Scientist: What does a binder need to offer an arginine that sits on a target strand, two residues after a glutamate? The target is the DUF4390 domain-containing protein from an Acidobacteriota bacterium, and the binder is a 70-residue minibinder.
Target sequence: MRSALVVLWLLAFAAGPAAEEPRIEALHISFEGDRVLAAFSLQDAFDHRLASRLDSGLPTSILYRLELHHDRKRWYDRQLQENTLEAVAVYDAVARTYTVHVKLDGKLIESRTLRARDEVEAAMTRIGPLPVFSLERVREPGRLLVKVRAELGSRTLLSFIPVTVATDWADSNKIRSQSGG
Starting binder: MEFTKEELKEYLKKLFLSSSINKNVGIAKFNFFSSRLKDSLKEDGLQYTFLHNGKQYTFYKKGDRYYLKQ

Backbone model:
């Protein structure tokens, strides 16, 4: 009778931890008056390319595309508005600090002076709650949601094809507008 | 304006809770901005700025006191 099953072994050496794909998480919206607030986080944004850029002291930015949609039960969603939120890190070699600016459509929303690199990364990727849309021009009552996508710059594929590094679009919770327009 | 740590915490709490129609939203904003202020103002010479209701607020730390830049 034979029983010895030998096994074994495998080789997991060649693999370091697999890089996680960047993604928007915890996207949540709420109302404050006639404004829609959004809060979310961007996970796994700082791969070796973006981290190296930040380490070199080059201006480093992340763009967040935001779209306000009217959720329709029997139709596809309708986009009502769009905005861009930009997180930019700038290094000041004299002060030995980073400044992280967060801007909505070019308007400064938050600015932080930071020394630690992990704090800079957190400042650029943990967003809100911030007002991102105004409902003054929303005429129709209904359910609203926000979609967010992060753009992490570009890289070159095969040494000559520019490609934007970006997340998939994420959808928020849905909230009901009281505006009757 | 000059604050102790506790006075600043109360100032921010009043700022965000009194201006928010939804208390849960006001609490969330207070928690977010106070946490980022604390992380940003670990040392003298650092600043934290945020926009609230169309007004910018810039804080810095000097010693064990906090200041709102005027």
């Amino acid at each position: 009778m034979r029983s010895a099953l030998v096994v074994l072994w495998l080789l997991a050496f060649a693999a370091g931890p697999a890089a996680e794909e960047p993604r928007i998480e915890a996207l949540h919206i709420s109302f404050e008056g006639d404004r829609v607030l959004a809060a979310f986080s961007l996970q796994d944004a700082f791969d070796h390319r973006l981290a190296s850029r930040l380490d070199s002291g080059l201006p480093t930015s992340i763009l967040y595309r935001l779209e306000l949609h009217h959720d329709r039960k029997r139709w596809y969603d309708r986009q009502l508005q769009e905005n861009t939120l930009e997180a930019v890190a700038v290094y000041d070699a004299v002060a030995r600090t980073y400044t992280v600016h967060v801007k909505l459509d070019g308007k400064l929303i938050e600015s932080r002076t930071l020394r630690a690199r992990d704090e800079v990364e957190a400042a650029m990727t943990r967003i809100g709650p911030l007002p991102v849309f105004s409902l003054e021009r929303v005429r129709e009552p209904g359910r609203l949601l926000v979609k967010v996508r992060a753009e992490l710059g570009s890289r070159t594929l095969l040494s000559f094809i520019p490609v934007t590094v970006a997340t998939d679009w994420a959808d928020s919770n849905k909230i009901r507008s009281q505006s009757g327009g | 304006m000059e604050f102790t740590k506790e006075e600043l915490k109360e100032y921010l709490k009043k700022l965000f809770l009194s201006s928010s129609i939804n208390k849960n939203v006001g609490i969330a904003k207070f928690n977010f901005f106070s946490s980022r202020l604390k992380d940003s103002l670990k040392e003298d010479g650092l600043q934290y700025t945020f926009l609230h209701n169309g007004k910018q607020y810039t804080f810095y730390k000097k010693g064990d006191r906090y200041y709102l830049k005027q």

Colleague: That arginine is the target's R112, and the glutamate is E110. Structures and outcomes alike come from computation here; nothing has been measured. In the starting model, the binder's R36 forms a salt bridge with E110, S40 hydrogen-bonds to R112, and Y48 lies against both. Binder strand 2 pairs with the target strand through Q47, T49 and L51. F32, on helix 2, rests against the target loop I127-G128-P129.

Scientist: Round 1 changes the starting design with I21H, in a loop, and S40Q, on helix 2. What happens?

Colleague: The pair is predicted to be harmful, so the starting design remains the running best. S40 hydrogen-bonds to the target's R112, while I21 only grazes E32 and G33. The changed binder has no reliable placement, so its new contacts can't be read. Glutamine is bulkier than serine and may crowd this spot, but neither change is tested alone.

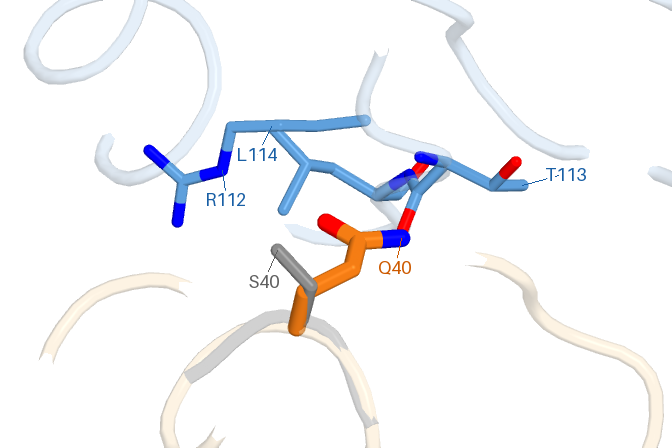
S40Q laid onto the earlier pose, with the old side chain gray, the new one orange, and the target's R112, T113 and L114 blue. Throughout, dashed lines are the polar contacts of just the one model drawn; the description keeps to bonds found in a majority of the models.

Scientist: Round 2 makes four changes to the running best: F32H on helix 2, L46D and Y48K on strand 2, and Q56I on strand 3.

Colleague: Together they are strongly disfavored by the calculation, and the running best stays. F32 covers the target's I127, G128 and P129, L46 covers T113 and R115, and Y48 hydrogen-bonds to E110 and lies along R112. Q56 has only a glancing contact with L108. No trustworthy pose replaces these. A likely reason is the loss of greasy surface at 32 and 46, though the set can't be separated.

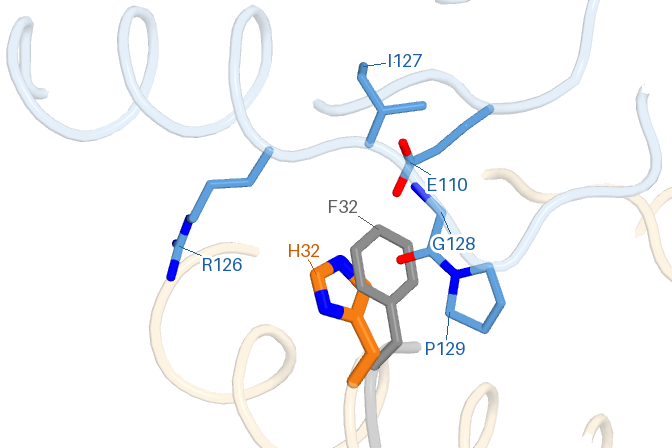
F32H laid onto the earlier pose, near the target's E110, R126, I127, G128 and P129.

Scientist: Round 3 tries E43Q, in the loop before strand 2, with L51Y, on that strand.

Colleague: This pair is predicted to be harmless, neither gain nor loss, so it isn't carried forward. E43's salt bridge with the target's R115 becomes a hydrogen bond from Q43. Y51 keeps the backbone pairing with I109 but trades contact with K107 for contact with L108 and E110. The whole pose shifts: S40 now touches R112, and F32 loses G128. Perhaps these swaps roughly cancel.

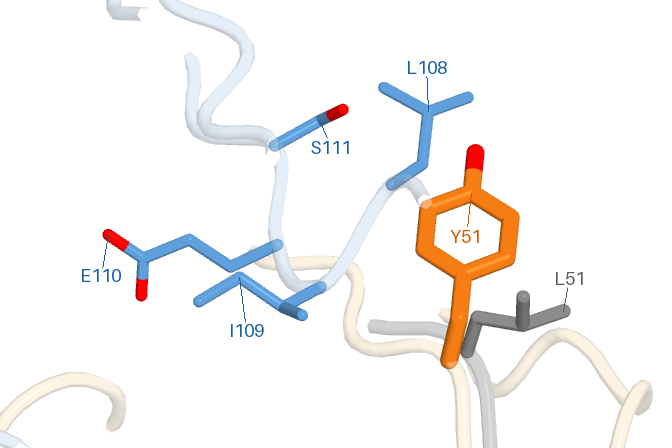
L51Y, with the old binder laid onto the new pose, near the target's L108, I109, E110 and S111.

Scientist: Round 4 goes back to the running best and changes F32N, L46T, Q47H and L51M. F32 is on helix 2, the rest on strand 2.

Colleague: The set is disfavored by the calculation, and the running best stands. Before the changes, F32 and L46 make the apolar contacts already described, Q47 pairs with the target's T113 along the backbone, and L51 covers K107 and I109. Afterwards the binder can't be placed with confidence. Asparagine and threonine are smaller and more polar than what they replace, which may weaken the grip, but four changes share the blame.

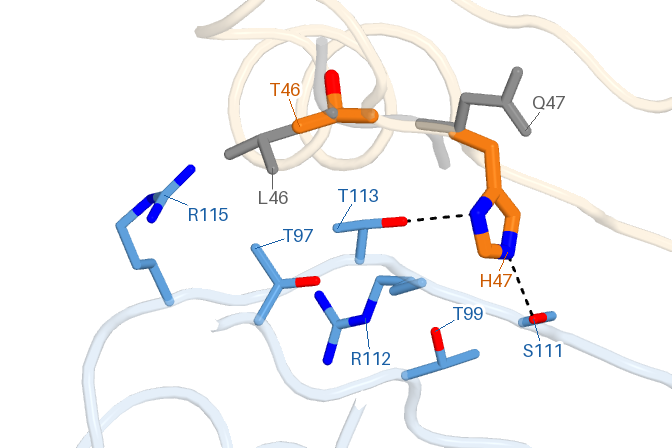
Q47H and L46T, near the target's T97, T99, S111, R112, T113 and R115.

Scientist: Round 5 stays on strand 2, with L46F and its neighbor Q47S.

Colleague: That pair is predicted to be helpful, and it becomes the running best. L46 touches the target's T113 and R115; F46 keeps both and also reaches T97 and L114. S47 retains the backbone pairing with T113 but loses an additional hydrogen bond made by the binder's backbone. The larger aromatic ring probably accounts for the wider contact, though the gain belongs to the pair.

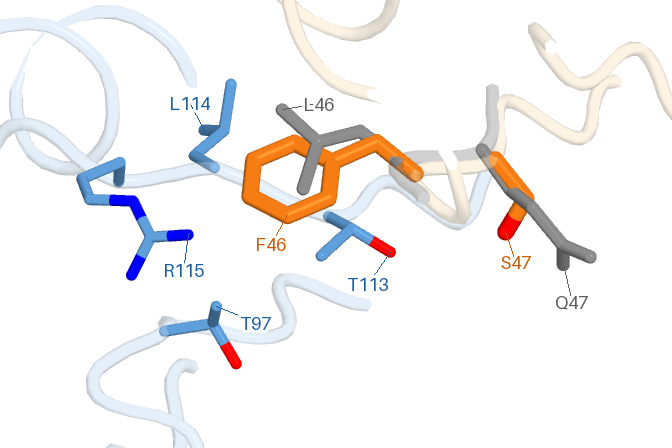
L46F and Q47S, near the target's T97, T113, L114 and R115.

Scientist: Round 6 is a single change on helix 2 of the running best: F33Y. What does one hydroxyl do?

Colleague: F33Y is predicted to be harmless, with no real difference, so F33 stays. The phenylalanine rests on the target's L130. Tyrosine keeps that contact, and its side chain adds a hydrogen bond to the backbone of P129. R36 also gains one to the backbone of A122, but K29 loses touch with L37, and F32 with I127. The new polar contacts may simply be offset by those losses.

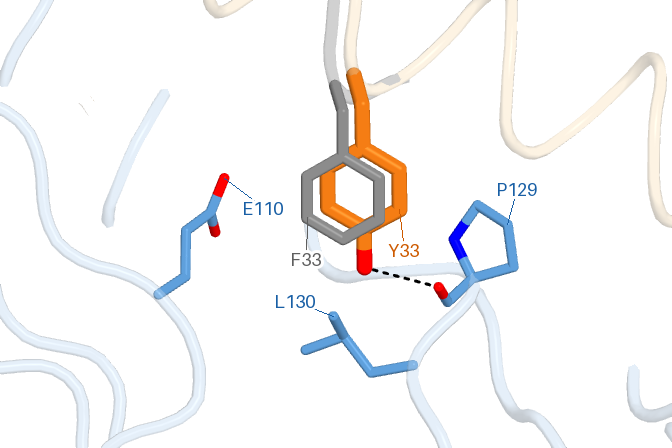
F33Y, near the target's E110, P129 and L130.

Scientist: Round 7 changes two aromatics in the running best: F33S on helix 2 and F46E on strand 2.

Colleague: The two are predicted to be very harmful together, and the running best is kept. F33 lies on the target's L130, and F46 spans T97, T113, L114 and R115. With serine and glutamate there, no dependable pose emerges. Glutamate could in principle attract R115, so charge alone doesn't rescue the site; losing two apolar rings is the likelier problem. Which loss matters more is unknown.

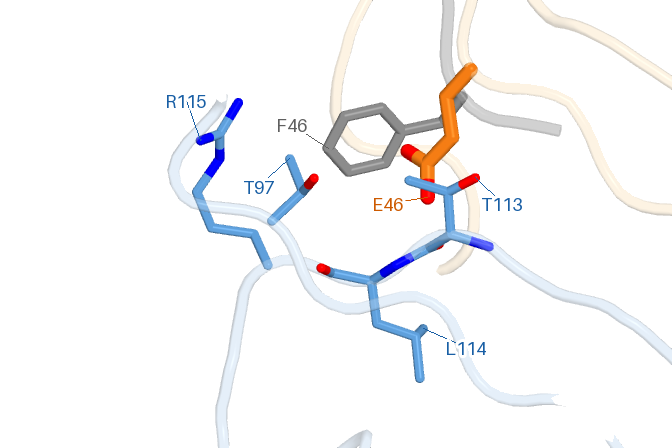
F46E laid onto the earlier pose, near the target's T97, T113, L114 and R115.

Scientist: Round 8 keeps position 46 greasy, with F46L, and adds N53D in the loop after strand 2.

Colleague: Still, the pair is strongly disfavored by the calculation, and F46 and N53 remain. L46 holds on to the target's T113 and R115 but gives up T97 and L114, as expected of a smaller side chain. N53 hydrogen-bonds to the target's R35, and D53 has no lasting contact. That is surprising for an acid near an arginine, and the contacts don't explain it.

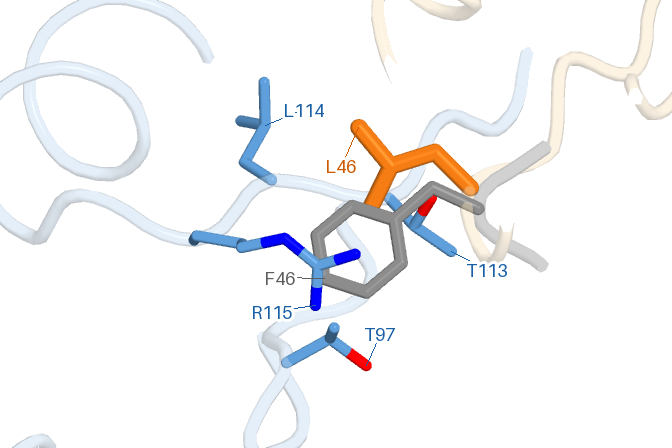
F46L, near the target's T97, T113, L114 and R115.

Scientist: Round 9 is S40E alone, on helix 2 of the running best. Would an acid suit the target's R112?

Colleague: S40E is predicted to be very harmful, and the running best keeps its serine. In this version of the design, S40's side chain hydrogen-bonds to the backbone of the target's T113. With glutamate, the binder has no credible placement. Its charge ought to suit R112, so size is the better guess: glutamate, like the glutamine of round 1, is much larger than serine.

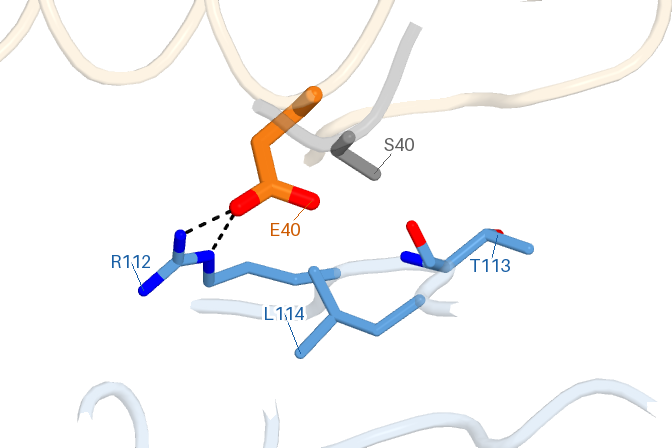
S40E, near the target's R112, T113 and L114.

Scientist: Round 10 puts polar residues at two places: I21S in the loop before helix 2, and T49R on strand 2.

Colleague: Both changes are carried forward, because the pair is favored by the calculation. I21 has no lasting contact, whereas S21 hydrogen-bonds to the backbone of the target's G33, something isoleucine's side chain can't do. R49 keeps its backbone pairing with S111, though its side chain no longer rests there. Q56 also gains a hydrogen bond to the backbone of L108. Neither change can claim the gain alone.

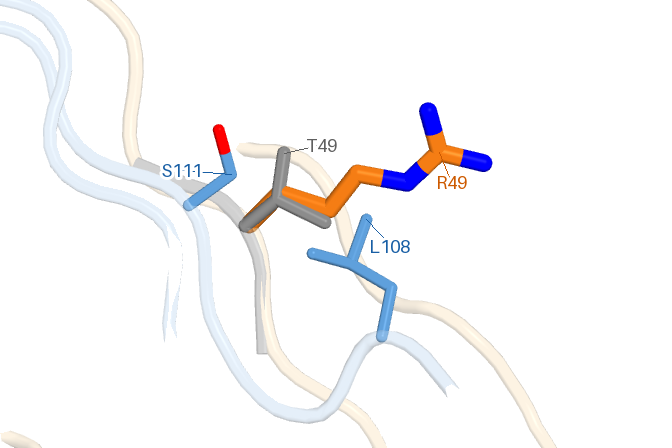
T49R, near the target's L108 and S111.

Scientist: Round 11 spreads four changes over the new running best: S19N on helix 1, N22Q and K42L in loops, and S47D on strand 2.

Colleague: As a set they are predicted to be harmful, and none is kept. K42 forms a salt bridge with the target's E119; L42 merely brushes it. D47 keeps the backbone pairing with T113 and adds a side-chain hydrogen bond. N19 makes no contact, Q22 grazes F31 just as N22 does, and S20 loses its hydrogen bond to E32. The lost charge pair is a plausible cause, not a proven one.

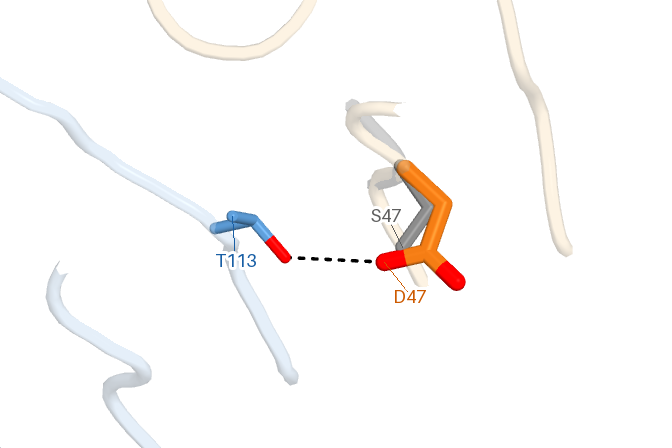
S47D, near the target's T113.

Scientist: Round 12 is R65K, on strand 4 of the running best.

Colleague: R65K is predicted to be harmless, essentially a tie, so R65 stays. Neither side chain has a lasting contact with the target, and both are positively charged. Little change is what one would expect.

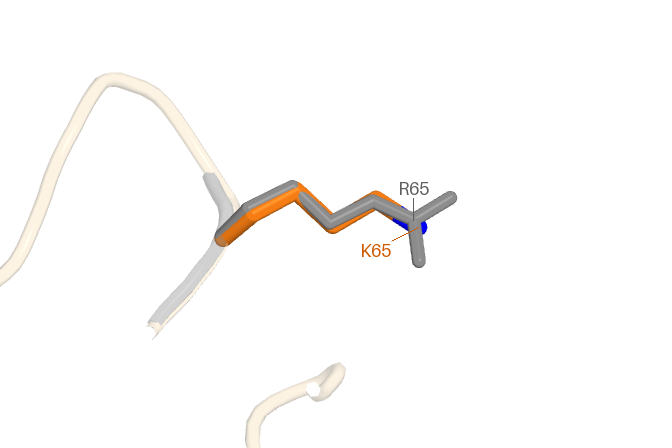
R65K, with no target residue close enough to be drawn.

Scientist: Round 13 changes F50I, on strand 2 of the running best. Does a smaller side chain cost anything?

Colleague: F50I is predicted to be helpful, and it joins the running best. F50 only skims the target's I109 and E110, while I50 settles against E110. D39 also comes to rest on E119, but Q56 loses its hydrogen bond to L108's backbone. As the only change, F50I owns this gain. The smaller side chain may fit better beside E110, although the contacts give only a partial explanation.

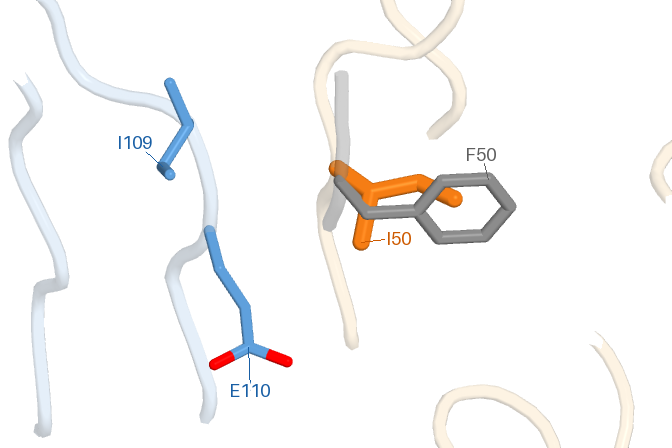
F50I, near the target's I109 and E110.

Scientist: Round 14 makes two changes on helix 2 of the running best: K23E and F30Y.

Colleague: The calculation finds them harmless, with no clear shift, and they aren't adopted. Neither position contacts the target before or after. S21 does lose its hydrogen bond to the backbone of G33, apparently at little predicted cost.

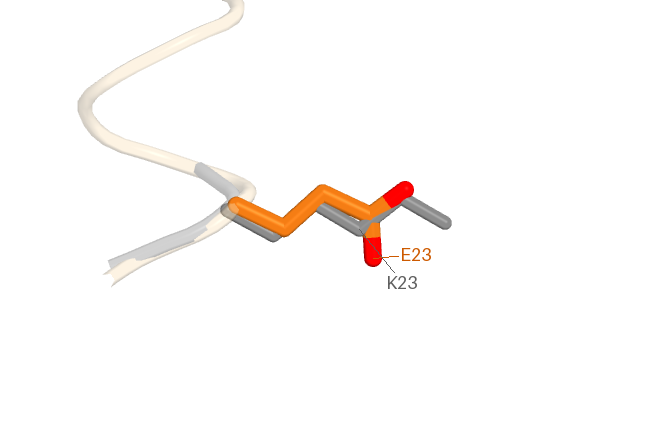
K23E, with no target residue close enough to be drawn.

Scientist: Round 15 has F46L again, now with R49T beside it on strand 2.

Colleague: This pair is predicted to be very harmful, and the running best is unchanged. L46 again touches the target's T113 and R115 but not T97 or L114. T49 keeps both the pairing and the contact with S111. Elsewhere, A28 comes off P129, R36 off A123, and D39 off E119. The smaller side chain at 46 is a reasonable suspect, but R49T changes too.

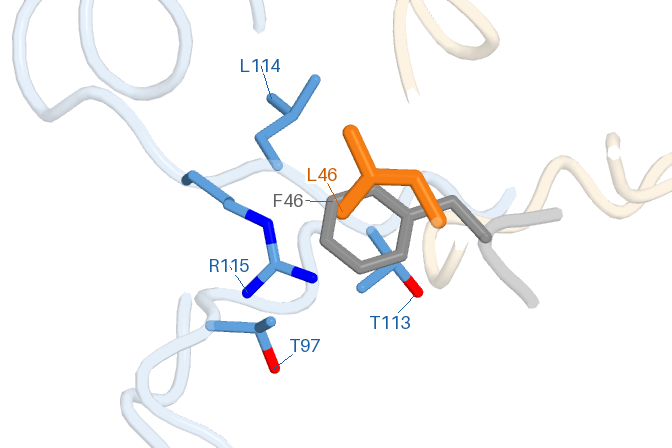
F46L, near the target's T97, T113, L114 and R115.

Scientist: Round 16 replaces two phenylalanines of the running best with flexible greasy residues: F32L on helix 2 and F46M on strand 2.

Colleague: The swap is strongly disfavored by the calculation, so both rings stay. F32 covers the target's I127, G128, P129 and L130; L32 only skims G128 and P129. M46 keeps T97, T113 and L114 but loses R115. A28, K29 and F33 lose contacts as well, though Q56 regains L108's backbone. Apolar character seems not to be enough without the aromatic rings, but the two positions aren't separated.

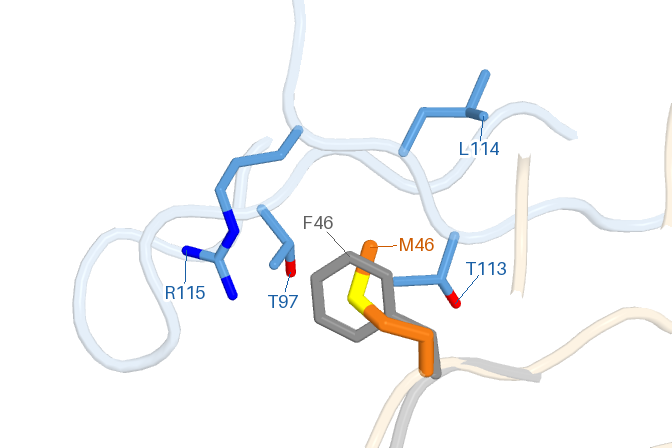
F46M, near the target's T97, T113, L114 and R115.

Scientist: Round 17 combines F30Y and F33Y on helix 2 with H52Y on strand 2 and Q56E on strand 3.

Colleague: The combination is predicted to be helpful and becomes the running best. Its contacts don't show why. Y30, Y52 and E56 have no lasting contact with the target, and Y33 touches P129 and L130 more lightly than F33 touches L130. S21 loses G33, and V25 loses E32. K29 does move away from the like-charged R35, which may help a little. No single change earns the credit.

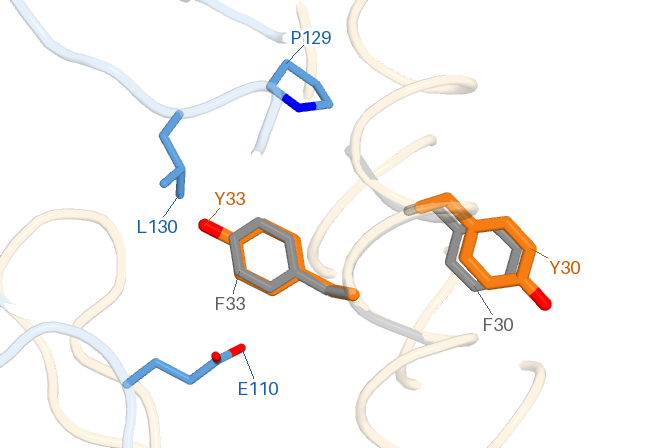
F33Y and F30Y, near the target's E110, P129 and L130.

Scientist: So which design finishes as the overall best?

Colleague: The round 17 design does, and it is predicted to be far better than the start. It carries I21S, F30Y, F33Y, L46F, Q47S, T49R, F50I, H52Y and Q56E.
Final binder: MEFTKEELKEYLKKLFLSSSSNKNVGIAKYNFYSSRLKDSLKEDGFSYRILYNGKEYTFYKKGDRYYLKQ

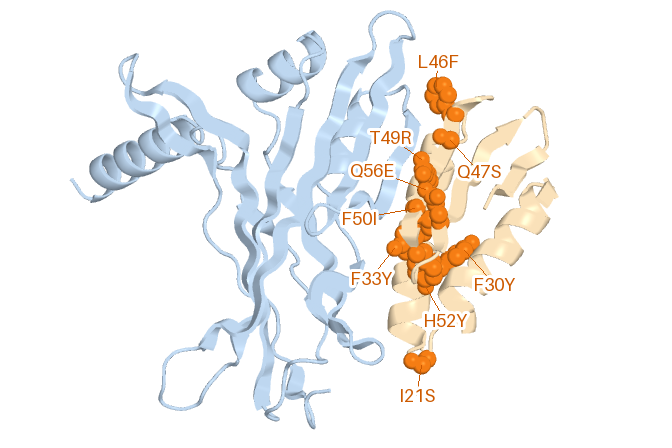
The whole final complex, with the target pale blue, the binder pale orange, and the side chains that differ from the start as orange spheres.

Scientist: What, then, does this target want from a binder?

Colleague: The predictions favor two aromatic anchors. One is phenylalanine at 46, over the target's T97, T113, L114 and R115; every set that replaces it does much worse. The other is phenylalanine at 32, against I127 to L130; histidine, asparagine and leucine all appear in losing sets. Neither position is ever tested alone, so the support is consistent but indirect.

Around R112, they favor a small residue at 40. Glutamate alone is very harmful there, and glutamine sits in a losing pair. R36 and D39, never changed, pair with E110 and R112, and K29 pairs with E32. A positive charge at 42 suits E119, while at 43 either glutamate or glutamine can serve R115.

Strand 2 should keep its backbone pairing with T113, S111 and I109. Isoleucine at 50 is the clearest single gain. Leucine at 51 works, and tyrosine appears tolerated. Position 33 accepts phenylalanine or tyrosine.

What to avoid is bulk at 40 and small, polar or acidic replacements at the two anchors. Whether the final design truly binds is still unknown.